Q: The target is the transcription and mRNA export factor ENY2.

Its sequence is: MKNIFQVSKMNKDAQMRAAINQKLIETGERERLKELLRAKLIECGWKDQLKAHCKEVIKEKGLEHVTVDDLVAEITPKGRALVPDSVKKELLQRIRTFLAQHASL

The starting nanobody is: QVQLQESGGGLVQPGGSLRLSCAASGFTISDFVMSWVRQAPGEGREWVSDIISDGGITFYADSVKGRFTIARDNVKNTLYLLMDSLKSDDTAVYYCARFDLRGIFGGGDLLHWGQGTQVTVSS

Folding the sequences together gives this model.
């Protein structure tokens, strides 16, 4: 159980994060970031690489023993690791520019 | 629960040095882009430095190049900012930040911020 001070502190942190998310949605920037990420991942073959990983997980565990939750647990860190650093850098540059334009954040 | 706790700020004379630390819990820092961001009174945020993935790619703002070094200790799950040759212009609250791609798709917050640590450079 969190005490009153911890609840107040978490509210300030959560308010800051919510404000960033709301501004990303209001300005359309989140959708622009989605389109950029999607295009870059298509270019680098990310989907095919992740599919190959899923096939290996199914092969190792046996199809009858693999659940959807098993696949989600396996592919989340792999999918993250397969995003190229150049894509991460470009997305971060966009976010830096966005936050500079909305200095109140 | 994702938490970032900065420390190591303080009052320092021009030309001095400081090392900022950011202890991370609830996630593994090597899985994310980690950043240092600063905010001077009455100003917007300035992105100071980034470290991407396993430390192979770094970014520094022109205002700090050659004076600041970002580093990461994956064993301690801690991010560092080594600041040398400090100037009055470096006076700011310094925040540790984590970038999370899931936030683009609504699967979590795009950025997590620490509480900040004050750096004051004055004679």
């Amino acid at each position: 159980m969190k005490n009153i001070f911890q609840v107040s502190k978490m509210n300030k942190d959560a308010q800051m994060r919510a404000a960033i998310n709301q501004k990303l949605i209001e300005t359309g920037e989140r959708e622009r970031l989605k389109e950029l990420l999607r295009a870059k991942l298509i270019e680098c073959g990310w989907k095919d690489q992740l599919k190959a990983h899923c096939k290996e997980v199914i092969k190792e565990k046996g199809l009858e023993h693999v659940t959807v939750d098993d696949l989600v647990a396996e592919i989340t860190p792999k999918g993250r690791a397969l995003v190229p650093d150049s894509v991460k850098k470009e997305l971060l540059q966009r976010i830096r520019t966005f936050l500079a334009q909305h200095a109140s954040l | 629960q994702v938490q970032l706790q900065e420390s190591g700020g303080g009052l320092v004379q021009p030309g001095g040095s400081l090392r900022l630390s950011c202890a991370a819990s609830g996630f593994t820092i090597s899985d994310f882009v980690m950043s240092w961001v600063r905010q001077a009174p009455g100003e917007g945020r300035e992105w100071v430095s980034d470290i991407i993935s396993d430390g192979g790619i770094t970014f520094y703002a022109d205002s700090v190049k050659g004076r600041f070094t970002i580093a990461r200790d994956n064993v301690k799950n801690t991010l560092y900012l080594l600041m040398d040759s400090l100037k009055s212009d470096d006076t700011a609250v310094y925040y540790c930040a984590r970038f999370d791609l899931r936030g683009i798709f609504g699967g979590g917050d795009l950025l997590h911020w620490g509480q900040g640590t004050q750096v004051t450079v004055s004679s």

A: All the structures and binding outcomes discussed here are computed predictions, not measurements.

Q: What does I104W, in the binder's CDR3 loop, do?

A: It scores below the starting design and is dropped. Neither version settles into a reliable pose on ENY2, so there are no contacts to explain why the bulkier tryptophan fares worse.

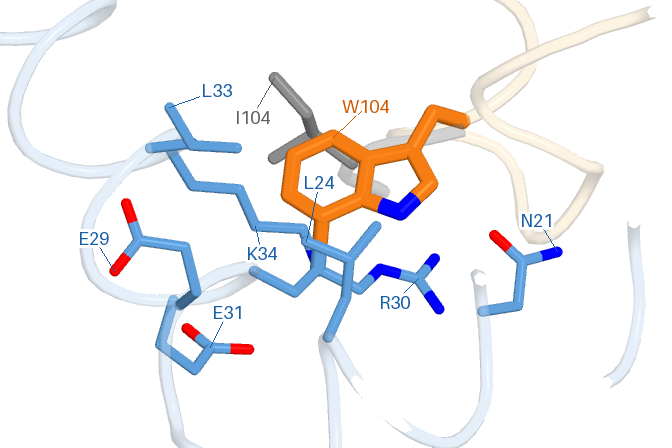
I104W near target Arg30, Leu33 and Lys34, with the old binder overlaid on the new pose, the old side chain gray, the new one orange and target residues blue. Throughout, dashed lines are the polar contacts of just the one model drawn; the text follows the consensus of the predictions, so the two can differ.

Q: And R102K with I104L, both in CDR3?

A: The pair scores about level with the start, which remains the current lead. Where the start has no dependable placement, this variant rests Lys102 against target Arg80 and Leu104 against target Leu33 and Lys34. Both swaps conserve the side chain's character, which may be why they gain nothing overall.

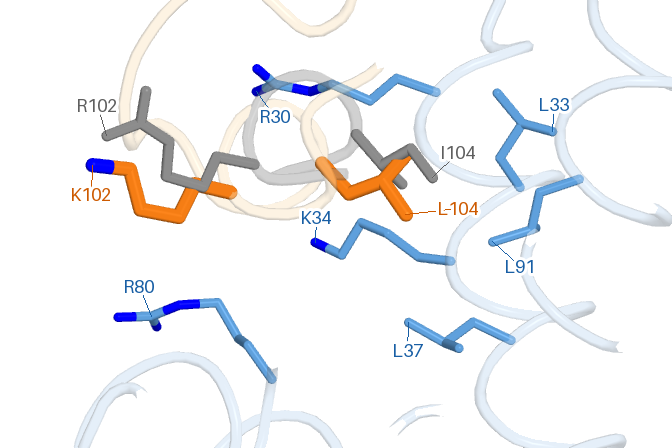
R102K and I104L among target Arg30, Leu33, Lys34 and Arg80.

Q: What about S53Q in CDR2?

A: It is predicted to weaken binding. A small hydroxyl side chain becomes a longer amide, but the pose is uncertain before and after, leaving the cause open.

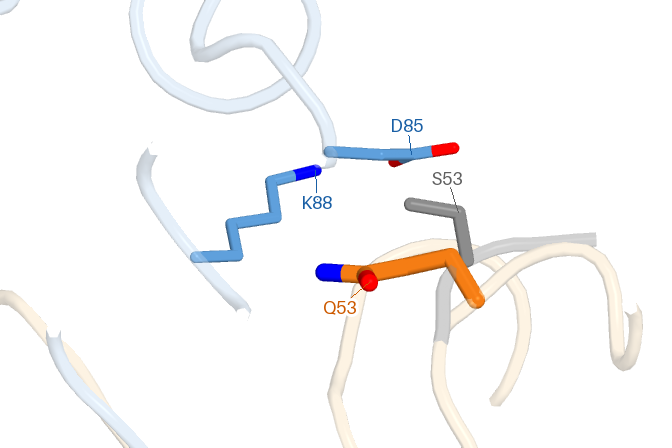
S53Q beside target Asp85 and Lys88.

Q: How do L101Y and L111R fare together in CDR3?

A: They score below the current lead. Two leucines give way to an aromatic ring and a positive charge. No trustworthy pose emerges, and the loss cannot be assigned to either swap.

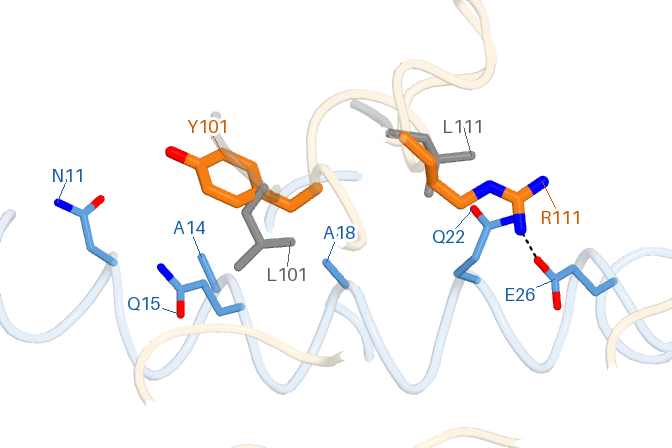
L101Y and L111R near target Gln15, Ala18 and Gln22, with the old binder overlaid on the new pose.

Q: What happens with F99V, also in CDR3?

A: Predicted binding weakens. Valine offers less hydrophobic surface than phenylalanine, though without a settled pose that explanation is only a guess.

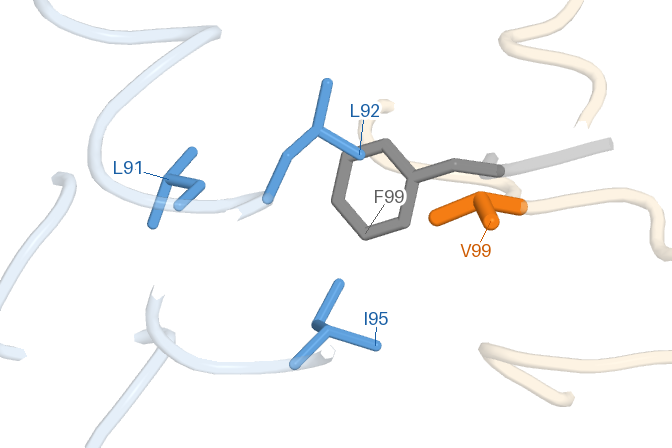
F99V beside target Leu91, Leu92 and Ile95.

Q: And I52N in CDR2?

A: This step scores below the start, so the original sequence still leads. A hydrophobic side chain turns polar, but neither design is placed firmly enough to show what that costs.

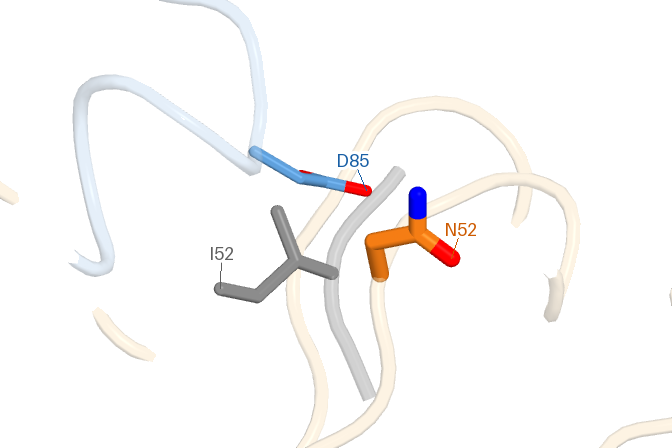
I52N near target Asp85, with the old binder overlaid on the new pose.

Q: What does R102M do in CDR3?

A: It is predicted to strengthen binding and becomes the current lead. The previously unsettled binder now has a defined pose, with its Met102 lying against target Trp46 and Arg80. A flexible, neutral side chain plausibly suits the tryptophan ring and the arginine's hydrocarbon stem, whereas arginine or lysine would bring a positive charge close to another.

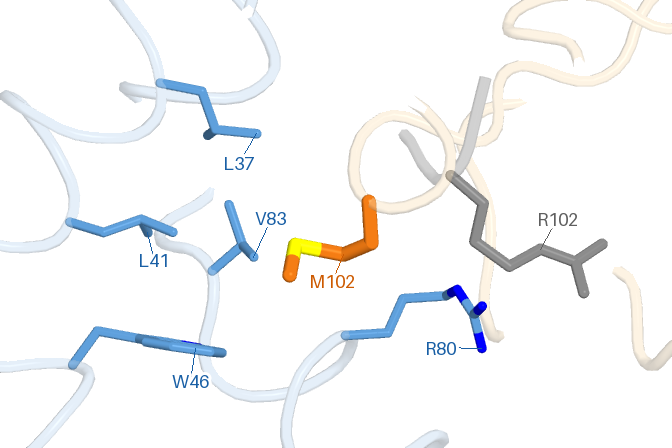
R102M among target Leu37, Leu41, Trp46 and Arg80.

Q: With Met102 in place, what about F99L and I104E?

A: The modelled interface deteriorates, and both swaps are discarded. In the current lead, binder Phe99 sits against target Leu92 and Ile95, while binder Ile104 touches target Leu33 and Lys34 and hydrogen-bonds through its backbone to target Arg30. The variant has no reliable pose. Lost hydrophobic packing is a plausible cause, but this step does not separate the two swaps.

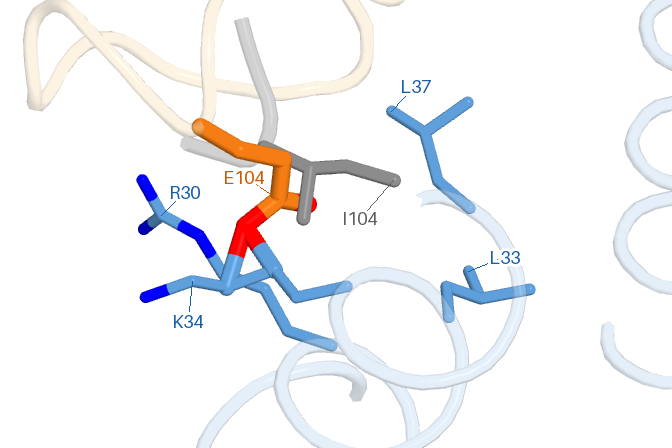
I104E beside target Arg30, Leu33, Lys34 and Leu37.

Q: How does G103A in CDR3 turn out?

A: It scores above the current lead and is carried forward. Glycine and alanine make the same backbone hydrogen bond to target Arg30, so the contacts don't explain the gain. Alanine restricts backbone motion and may help hold the loop in shape.

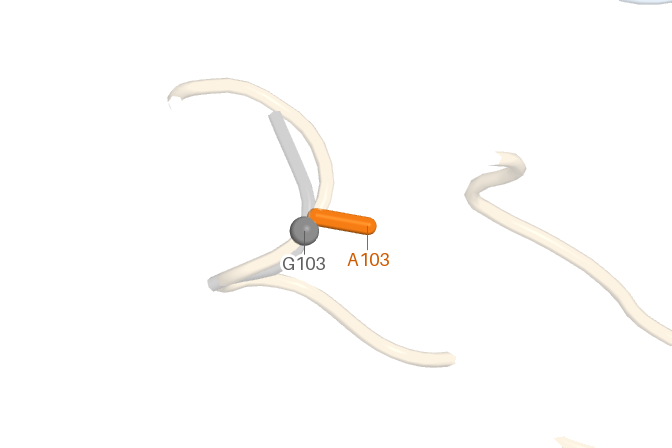
G103A, with no target residue close enough to be drawn.

Q: What about F32Y in CDR1 together with L111F in CDR3?

A: The modelled interface improves, and both swaps join the current lead. Binder Leu111 only grazes target Arg17, Ile95 and Leu99, whereas Phe111 nestles against target Leu92 and Ile95. Binder Tyr32 leans on target Arg80, as phenylalanine does. Elsewhere, the binder's framework Gln115 gains packing against target Lys12 and a hydrogen bond to its backbone. The larger ring at 111 may cover the hydrophobic patch better, but neither swap is tested alone, so the credit belongs to the pair.

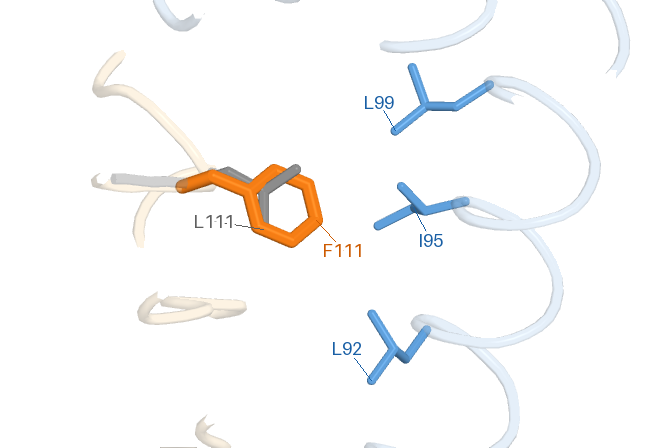
L111F beside target Leu92, Ile95 and Leu99.

Q: What comes of D54E in CDR2?

A: Predicted binding is essentially unchanged, so Asp54 stays. That aspartate lies near target Asp85, another negative charge, while the glutamate has no lasting contact. Binder Ile52 picks up target Lys88 and Lys89, but binder Gln115 loses its packing with target Lys12. These shifts may cancel, or the repulsion may matter little.

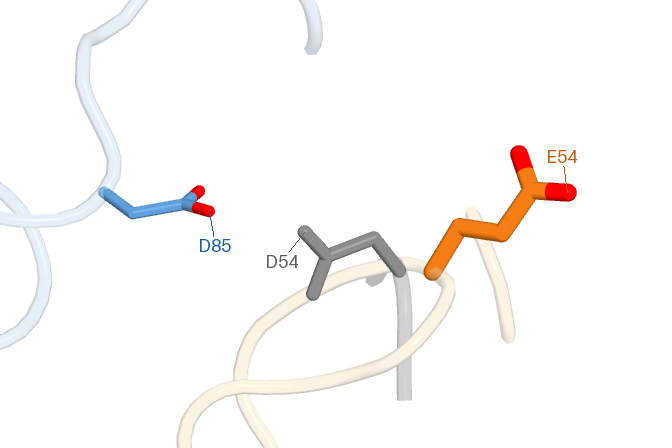
D54E near target Asp85.

Q: And I29V in CDR1?

A: It scores on a par with the current lead and is not kept. Neither side chain consistently touches ENY2, so trimming a carbon here probably leaves the interface alone.

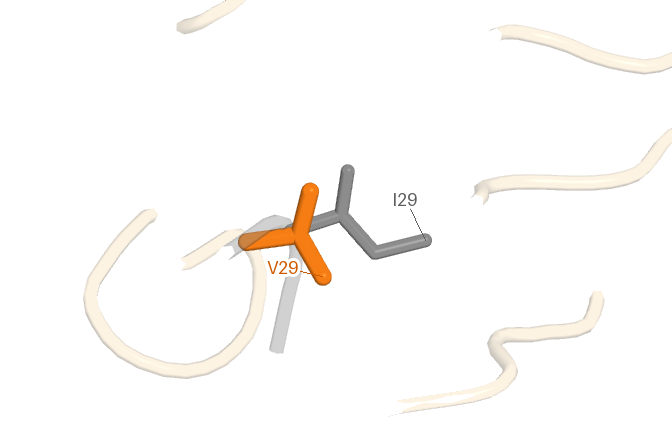
I29V, with no target residue near enough to appear.

Q: What does H112D in CDR3 do?

A: The swap is predicted to weaken binding. Binder His112 rests against target Arg17, which aspartate hardly reaches. Opposite charges might seem a natural match, but the histidine ring's packing appears to be worth more than a short acid in this spot.

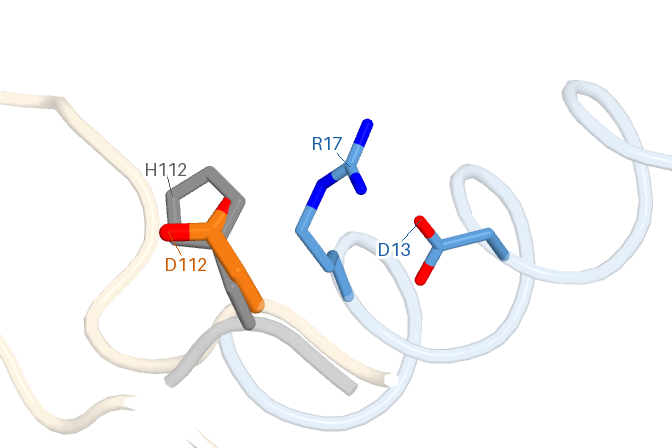
H112D beside target Asp13 and Arg17.

Q: How about Y32E in CDR1?

A: It scores below the current lead. Binder Tyr32 lies against target Arg80, and glutamate keeps no stable contact. Phenylalanine and tyrosine both make that contact, which suggests that this arginine favors a flat aromatic face here over an opposite charge.

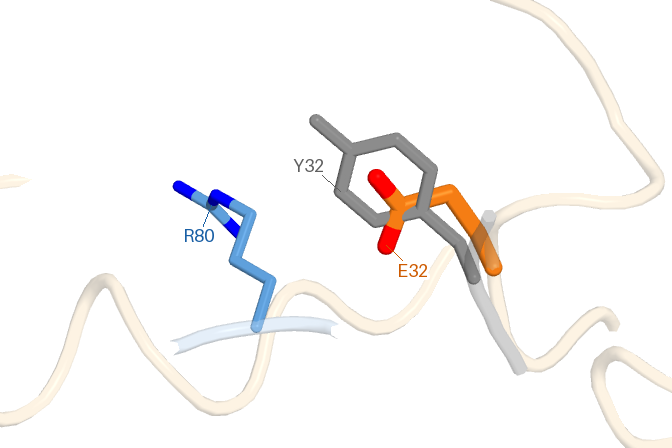
Y32E beside target Arg80.

Q: And F59Q in CDR2 combined with H112D?

A: The modelled interface deteriorates. Binder Phe59 packs against target Arg96, while Gln59 meets target Lys89 instead, and Asp112 loses the histidine's contact with target Arg17. Binder Ile52 gains target Lys88 and Lys89, and binder Leu101 gains target Val83. However, hydrogen bonds vanish from binder Arg45 to the backbone of target Leu105 and from binder Ser53 to target Lys88, as does binder Tyr95's packing with target Lys12. Since H112D is unfavorable alone, the share due to F59Q is unclear.

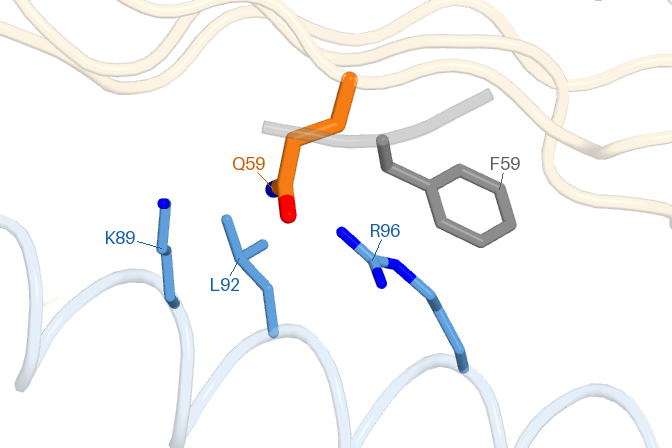
F59Q among target Lys89, Leu92 and Arg96.

Q: What happens with I52L in CDR2?

A: Predicted binding holds about steady, and the current lead keeps Ile52. Either isomer sits against target Asp85. Binder Ile104 gains a backbone hydrogen bond to target Arg30, with no clear overall benefit.

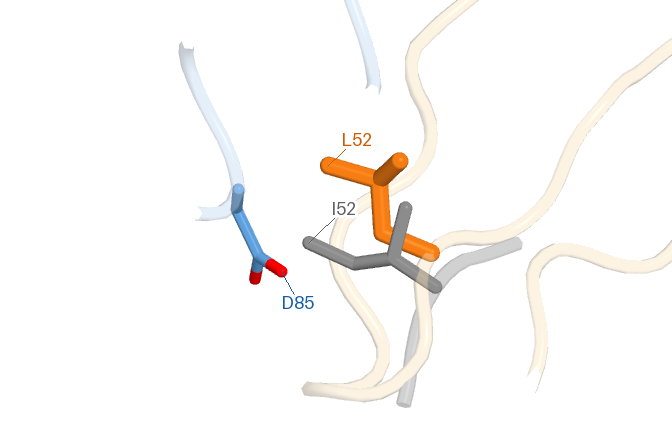
I52L beside target Asp85.

Q: Which design is best overall?

A: The one carrying F32Y, R102M, G103A and L111F. It scores far above the start, and its interface is predicted with moderate confidence.

Its sequence is: QVQLQESGGGLVQPGGSLRLSCAASGFTISDYVMSWVRQAPGEGREWVSDIISDGGITFYADSVKGRFTIARDNVKNTLYLLMDSLKSDDTAVYYCARFDLMAIFGGGDLFHWGQGTQVTVSS

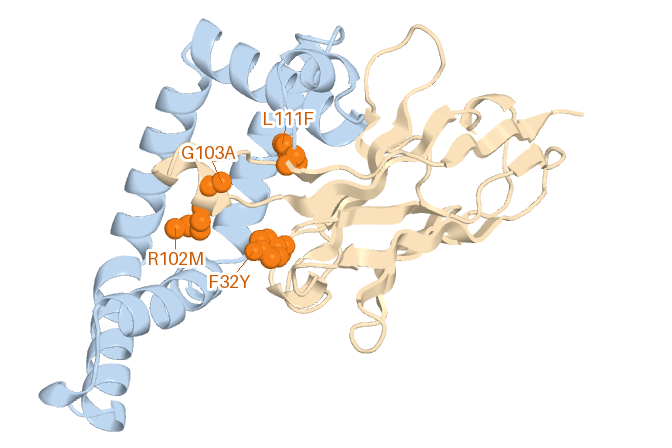
The whole final complex, with the target pale blue, the binder pale orange and side chains that differ from the start shown as orange spheres.

Q: So what does ENY2 want from a binder?

A: The predictions favor a largely hydrophobic CDR3 laid against the target's helices. Binder Phe99 and Phe111 cover target Leu92 and Ile95, while binder Leu101, Ile104 and Phe105 meet a surface that includes target Leu33, Leu37, Leu41 and Leu91. Binder position 102 does best with neutral methionine beside target Trp46 and Arg80, and 103 prefers alanine to glycine.

Rings at binder positions 32, 59 and 112 lie against target Arg80, Arg96 and Arg17, respectively. Those same arginines already form salt bridges with binder Asp100, Asp50 and Asp109, which may be why more acid adds little. The binder's framework takes part too, notably through Trp47 and Trp113.

The predictions argue against replacing the rings at 32 or 112 with acids or shrinking Phe99, and probably against a positive charge at 102. With less structural support, they also favor keeping a small residue at 53 and a medium-sized aliphatic side chain at 52 and 104.